Q: How does an antibody grip a site where a helix runs into a loop, and the surface mixes arginines, glutamines and exposed backbone with only small nonpolar patches? The target is a helix-turn-helix protein from Nevskiaceae, possibly just one domain of it, and the binder is an antibody Fv.

Target: MVRPRRLTSRQVLAANVRQERARVQWSQEELGSRARISQTYVSQVESGQRAVSIDVLDQLADAFSLDPSQLLRRR

Starting Fv: VH: EVQLQQSGAELVRPGASVKLSCTASGFTITSYNMHWVKQRPEQGLEWIGRIFPEEDIIEYDPSFQGKATITADTSSNTAYLELSSLTSEDTAVYYCTRTSSNRPFVMDYWGQGTSVTVSS VL: DIQMTQSPASLSASVGETVTITCRASGNIRKRLAWYQQKQGKSPQLLVYNADKLEDGVPSRFSGSGSGTQYSLKINSLQPEDFGSYYCQHRYLRGGLTFGGGTKLEVK

Folding the sequences together gives this model.
Amino acid sequence: MVRPRRLTSRQVLAANVRQERARVQWSQEELGSRARISQTYVSQVESGQRAVSIDVLDQLADAFSLDPSQLLRRR
Amino acid sequence: EVQLQQSGAELVRPGASVKLSCTASGFTITSYNMHWVKQRPEQGLEWIGRIFPEEDIIEYDPSFQGKATITADTSSNTAYLELSSLTSEDTAVYYCTRTSSNRPFVMDYWGQGTSVTVSS
Amino acid sequence: DIQMTQSPASLSASVGETVTITCRASGNIRKRLAWYQQKQGKSPQLLVYNADKLEDGVPSRFSGSGSGTQYSLKINSLQPEDFGSYYCQHRYLRGGLTFGGGTKLEVK
Repeated sequence: MVRPRRLTSRQVLAANVRQERARVQWSQEELGSRARISQTYVSQVESGQRAVSIDVLDQLADAFSLDPSQLLRRR
Repeated sequence: EVQLQQSGAELVRPGASVKLSCTASGFTITSYNMHWVKQRPEQGLEWIGRIFPEEDIIEYDPSFQGKATITADTSSNTAYLELSSLTSEDTAVYYCTRTSSNRPFVMDYWGQGTSVTVSS
Repeated sequence: DIQMTQSPASLSASVGETVTITCRASGNIRKRLAWYQQKQGKSPQLLVYNADKLEDGVPSRFSGSGSGTQYSLKINSLQPEDFGSYYCQHRYLRGGLTFGGGTKLEVK
């Protein structure tokens, strides 16, 4: 039968960042500029390949005008 | 110059499906969130969902999961809404609209609406 | 999720009067709120964004205000073209949009 799939926090963050960036219609480069990180860093976050520090989580949340907890909410 | 042209009125039978279209001019839908909104007669506005074609992201309001299917064809600059298993509750005007390019919380241009009537 | 309560549901007023329509959110929406006007038989049109910013081309008799959970649209000195329906709208994290229930403004 279908087994519940539990996403890791990295996967949740990746999905939420991608969704919020799409919502505001920004490129990865534009998000990077606003969050003061490189476009490559954004790409790695969105692919789940980056271990994101709490400080960078704050930078991403601030760029979207969100609380950091909102970027970790499961869909 | 920005325009959203919707397909014509539909009269359909219960249980059928219908596919509505929304063709954009004056901008390219690829990098815009395109939304669909339902308005039943003498009722308010209900958000159905959105598509962001560049990232292939589609979201639905939970009450429209299984009822609505949103797609886009970037080559024709057209967004689509398909409604399945039609009932009288689906009788409404359906609007397409886009998210503003510089104000991400608002919808600045709306299509003229497509009337769908479901009758036995 | 944030619930929006718009009031009143209907309102009768005369040309020249001043009216106020309110939208109350179940939680702080940080001025992420827009107001739309829909005239009978027409598509909605944006009036106000970010709670208090007037869209270009909207007459100055319209104004938005509010913060936190309480927001208002005020129409000073109503004109005949102002009759119709008004909706508040907000967006929250899940990508969804929520409209208030609407206010139908009719001529007295």

A: Polar groups give up water when they are buried, so they need well-placed partners in return. Every structure and outcome here comes from a prediction model, and real binding may differ. HC and LC mark the antibody's heavy and light chains, each numbered sequentially, and residues without a chain label are the target's. Each step is compared with the reference, the best design so far.

Q: What does HC N33Y, in CDR-H1, do?

A: Computed binding goes down sharply. In the reference, HC N33 hydrogen-bonds to the backbone of A22 and R23 at the end of the target helix, and to Q25 just beyond it. The tyrosine variant cannot be placed reliably. A large ring probably cannot fit where the small amide meets the backbone.

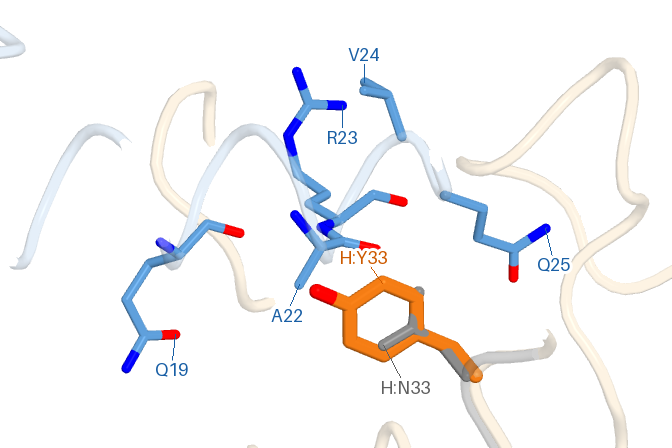
HC N33Y overlaid on the reference pose near A22, R23 and Q25, with the old side chain gray, the new one orange and target residues blue. Each close-up shows one of several predicted models, with close polar atoms joined by dashes; only those that persist from model to model count as bonds in the text.

Q: And the smaller replacement HC N33I?

A: It too is predicted to bind far worse, with no dependable pose. Isoleucine is closer to asparagine in size, but its side chain cannot hydrogen-bond to A22, R23 or Q25. Together, the two edits suggest that this position needs both compactness and polarity.

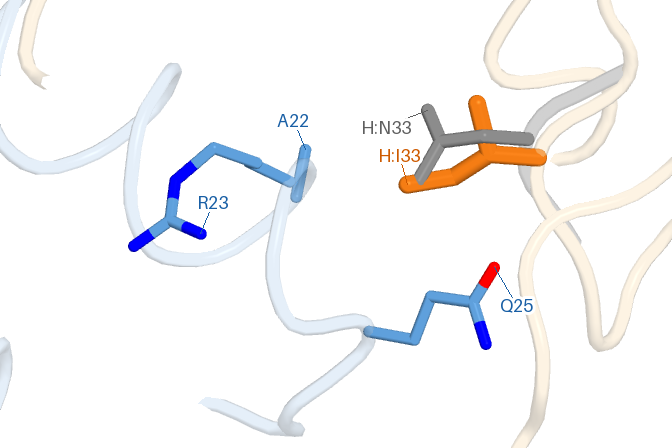
HC N33I overlaid on the reference pose, beside A22, R23 and Q25.

Q: What about HC R50K with HC I57R, both in CDR-H2?

A: That design is expected to be a weaker binder. HC R50 hydrogen-bonds to Q19, and HC I57 rests against R18 and Q19. The new contacts are uncertain. Lysine may miss the hydrogen bond, or the added arginine may repel R18, but the two effects cannot be separated.

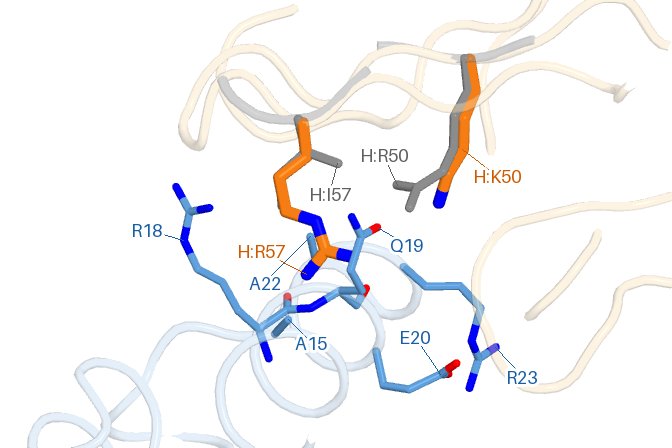
HC R50K and HC I57R overlaid on the reference pose, near R18, Q19, A22 and R23.

Q: Suppose HC F52G in CDR-H2 is paired with HC T99F in CDR-H3?

A: Computed binding falls a long way. HC F52 lies against A22 and Q25, and HC T99 also touches Q25. The variant has no trustworthy placement. Removing one ring could leave a hollow, while adding another could crowd Q25.

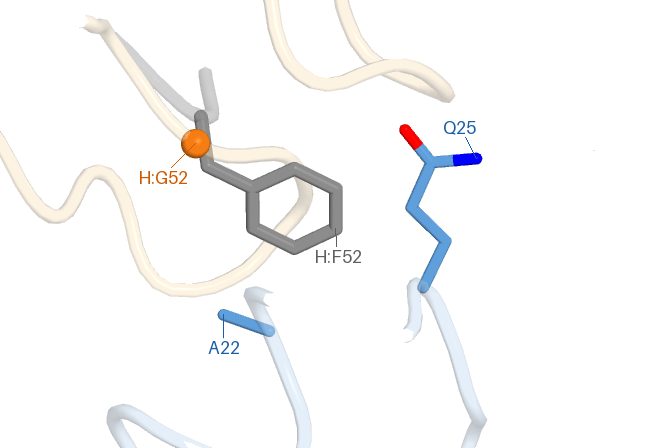
HC F52G overlaid on the reference pose, with A22 and Q25.

Q: How does HC F52Q fare alongside HC F105L in CDR-H3?

A: It is predicted to bind much worse, and its pose is unresolved. HC F105 has no consistent target contact in the reference, so suspicion falls on losing the ring against A22 and Q25, though this pair does not isolate it.

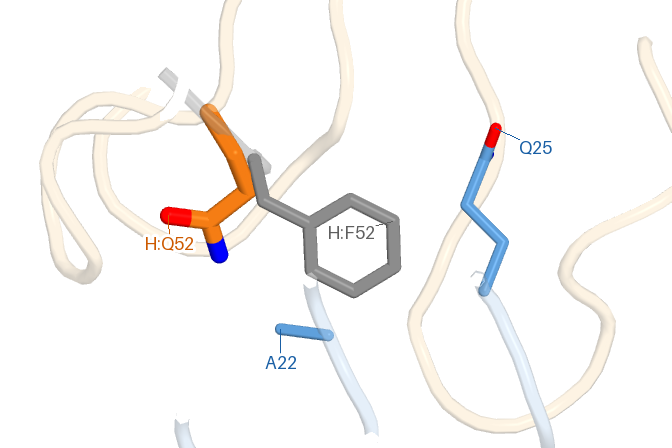
HC F52Q beside A22 and Q25.

Q: And HC F52L alone?

A: This is also expected to be a much weaker binder, and here the position is isolated. Leucine stays hydrophobic, yet no reliable pose emerges. All three replacements fit the idea that A22 and Q25 are best covered by a broad, flat aromatic face.

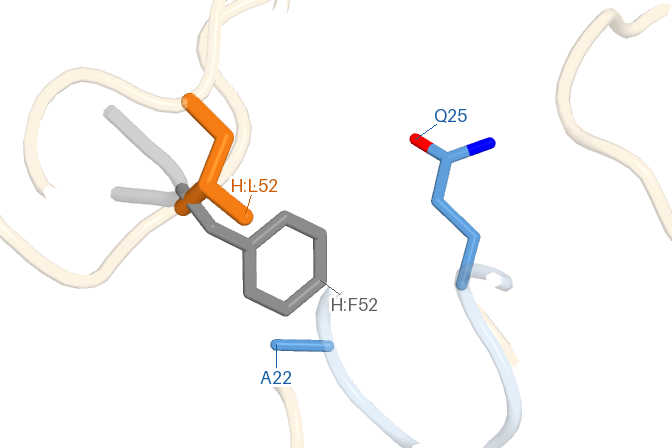
HC F52L beside A22 and Q25.

Q: What happens with HC E55D in CDR-H2 and LC R94Y in CDR-L3?

A: Computed binding goes up, and both edits enter the reference. LC R94 only grazes R74 and R75. The tyrosine lies against Q70 and R73, hydrogen-bonds to R73, and makes backbone hydrogen bonds with R23 and R75. The shorter HC D55 keeps the salt bridge to R21 and the backbone hydrogen bond to R18, but loses the R18 salt bridge. HC I57 also gains contact with A22.

Replacing a positive charge among arginines with a polar ring plausibly explains the gain, but neither edit is tested alone.

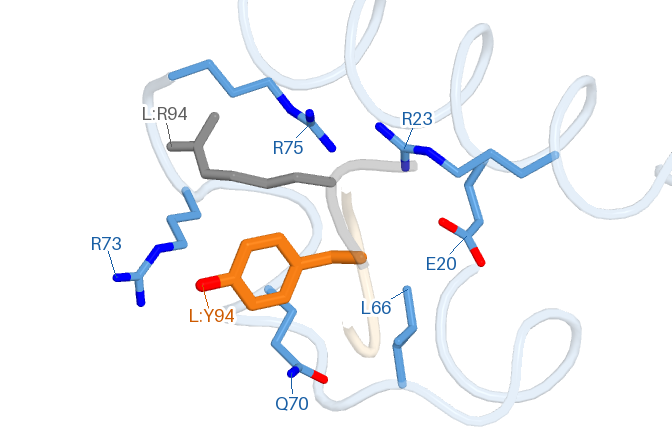
LC R94Y, with the old binder overlaid on the new pose, near R23, Q70, R73 and R75.

Q: What does HC Y32H in CDR-H1 do?

A: Computed binding stays about level, so the edit is not kept. Either ring only brushes Q25, which suggests there is little to gain or lose in the swap.

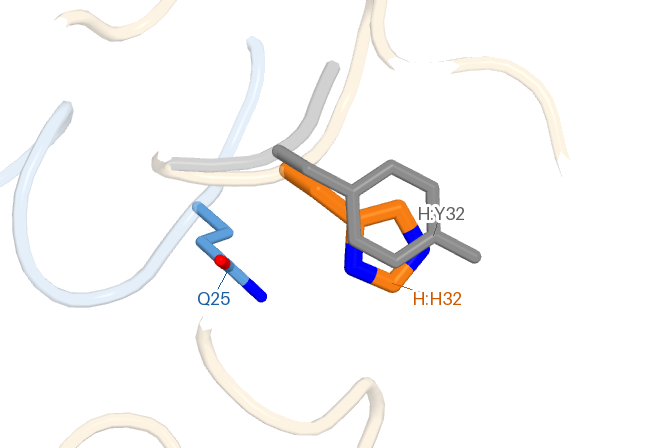
HC Y32H near Q25.

Q: And HC E59D in CDR-H2 together with LC Y94W?

A: The pair is predicted to bind worse. HC E59 forms salt bridges with R23 and R75, whereas aspartate merely skims Q19. Tryptophan sits against N16, R73 and R75 without the tyrosine's hydrogen bonds, and HC N33 loses its bond to the R23 backbone. The shorter acid may fall short of the arginines, or the larger ring may shift the fit, or both.

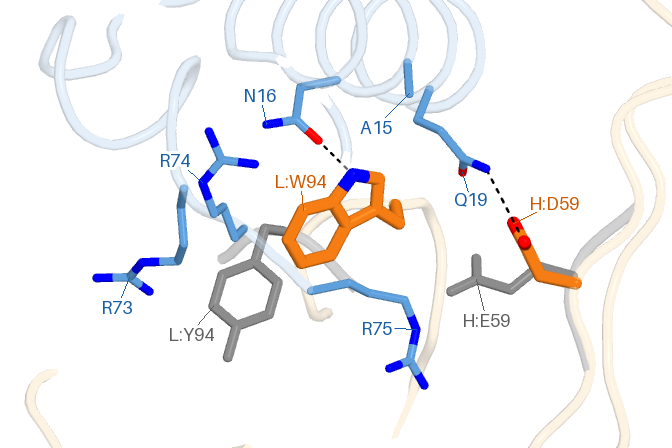
LC Y94W and HC E59D, with the old binder overlaid on the new pose, near N16, Q19, R73 and R75.

Q: What about LC G95F in CDR-L3?

A: Computed binding goes down. Glycine makes a backbone hydrogen bond with R23, and phenylalanine exchanges it for packing against R75. In this reference, that packing apparently does not repay the lost bond.

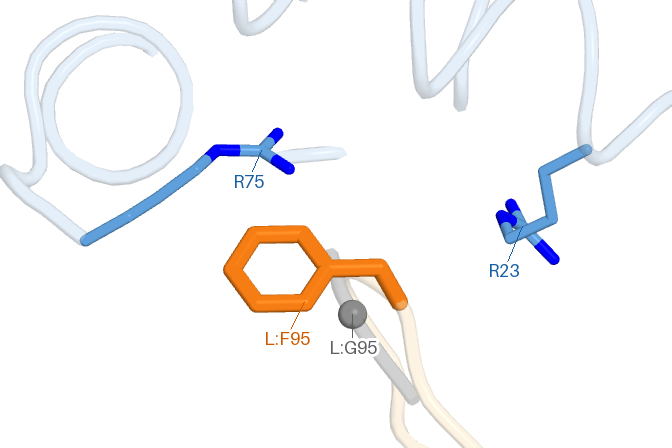
LC G95F with R23 and R75.

Q: What if HC R50D reverses that residue's charge?

A: The result is expected to be a far weaker binder. HC R50 sits close to the like-charged R23, so an acid might look attractive. But the arginine also lies against R23 and hydrogen-bonds to Q19, and the aspartate variant has no reliable pose. Taken with the earlier lysine pair, this suggests that reach and hydrogen-bond geometry matter more here than charge alone.

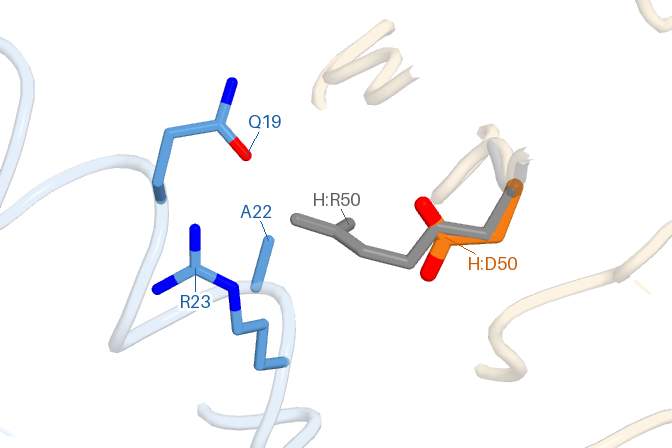
HC R50D overlaid on the reference pose, near Q19, A22 and R23.

Q: What if HC E54K reverses a charge elsewhere in CDR-H2?

A: This design is predicted to bind better and becomes the reference. The glutamate has no lasting target contact, while lysine reaches S27 in the target loop and rests against it. That added contact may explain the gain, although the charge change could also contribute.

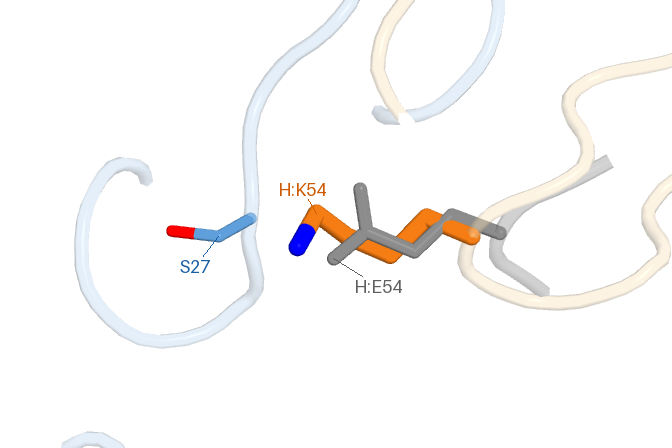
HC E54K beside S27.

Q: How does LC G95F fare in this reference?

A: Computed binding is about unchanged, and glycine stays. The backbone hydrogen bond to R23 is again lost, but the ring now meets R73 as well as R75. The broader packing may offset the loss, so the cost of this edit seems to depend on its surroundings.

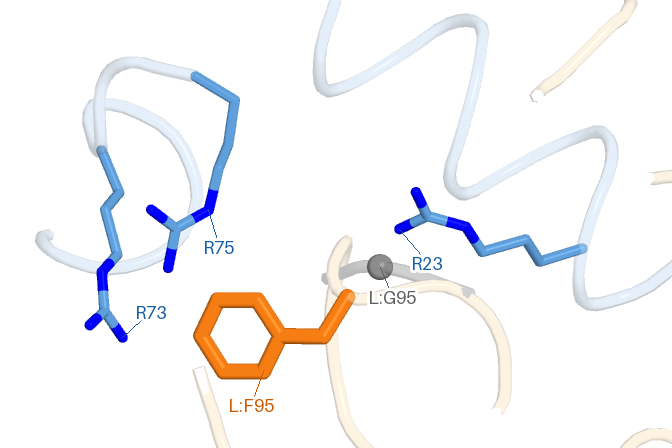
LC G95F with R23, R73 and R75.

Q: What does LC R30S in CDR-L1 do?

A: It is predicted to bind worse. LC R30 forms a salt bridge with D67 in the starting design, but has no persistent target contact in the current reference, and neither does serine. The contacts do not explain this result.

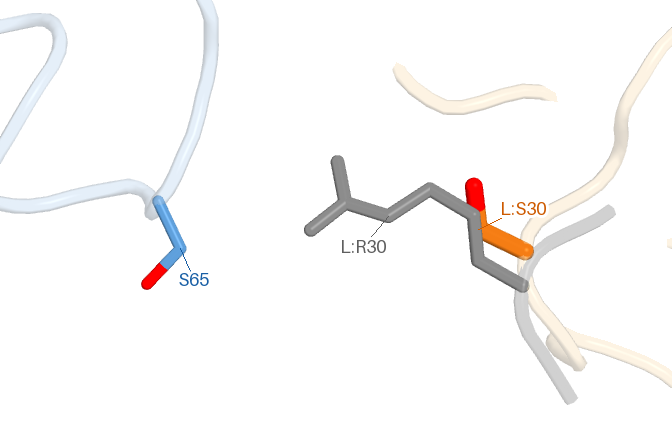
LC R30S near S65.

Q: And HC Y32H in the current reference?

A: It is expected to bind about as well, and is again left out. Both side chains remain at the fringe of Q25. HC P104 picks up contact with V24, without a clear benefit.

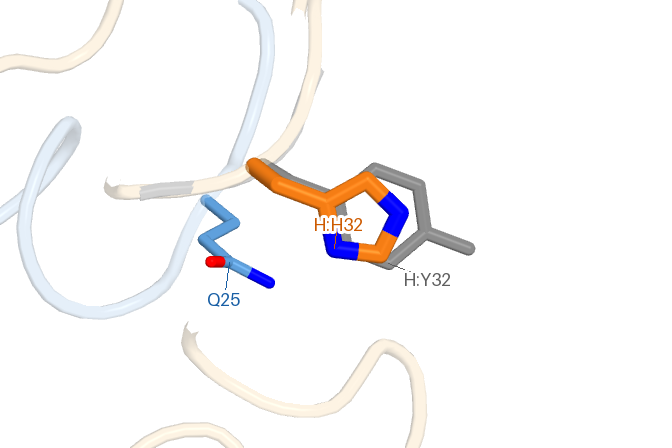
HC Y32H beside Q25.

Q: What about LC K31N in CDR-L1?

A: Predicted binding holds roughly steady, and the reference stands. Neither residue engages the target consistently. Elsewhere, LC R91 loses its salt bridge to E20 but also its closeness to the like-charged R23, changes that may cancel.

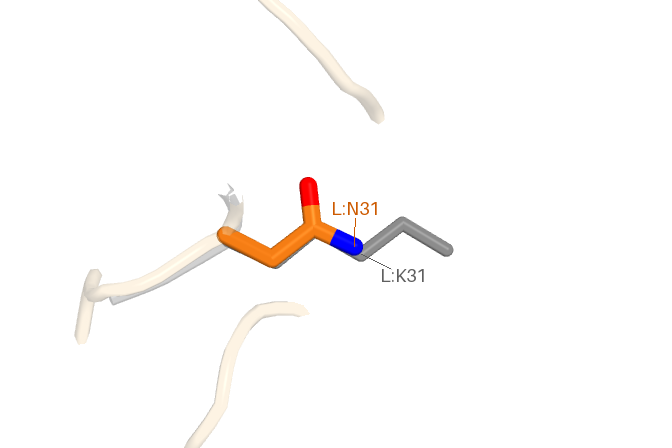
LC K31N, with no target residue close enough to be drawn.

Q: Which design comes out best overall?

A: The one carrying HC E54K, HC E55D and LC R94Y. It is predicted to bind far better than the starting Fv, with moderate confidence in the modelled interface.

Its sequence: VH: EVQLQQSGAELVRPGASVKLSCTASGFTITSYNMHWVKQRPEQGLEWIGRIFPKDDIIEYDPSFQGKATITADTSSNTAYLELSSLTSEDTAVYYCTRTSSNRPFVMDYWGQGTSVTVSS VL: DIQMTQSPASLSASVGETVTITCRASGNIRKRLAWYQQKQGKSPQLLVYNADKLEDGVPSRFSGSGSGTQYSLKINSLQPEDFGSYYCQHRYLYGGLTFGGGTKLEVK

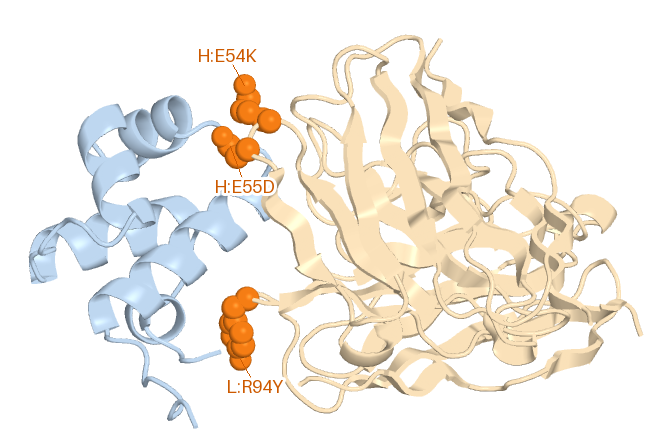
The whole final complex, with the target pale blue, the binder pale orange, and HC E54K, HC E55D and LC R94Y as orange spheres.

Q: So what does this target want from a binder?

A: The predictions favor a close fit around the end of the helix, from A22 to Q25. That means a small amide at HC 33 for the exposed backbone, an aromatic ring at HC 52, and arginine at HC 50 reaching Q19. HC T99 and HC S100 also hold Q25.

Around that core, they favor acids that reach target arginines, with HC D55 at R21 and HC E59 at R23, while LC R91 pairs with E20. They also favor lysine at HC 54 against S27 and tyrosine at LC 94 against Q70 and R73, though the tyrosine shares its evidence with HC D55. Glycine at LC 95 keeps a backbone bond to R23, and phenylalanine offers no gain there.

The predictions argue against bulky or nonpolar residues at HC 33, losing the ring at HC 52 and, for unclear reasons, serine at LC 30. They also caution against matching charge alone: even beside a target arginine, an acid at HC 50 is a poor substitute for the long side chain already there.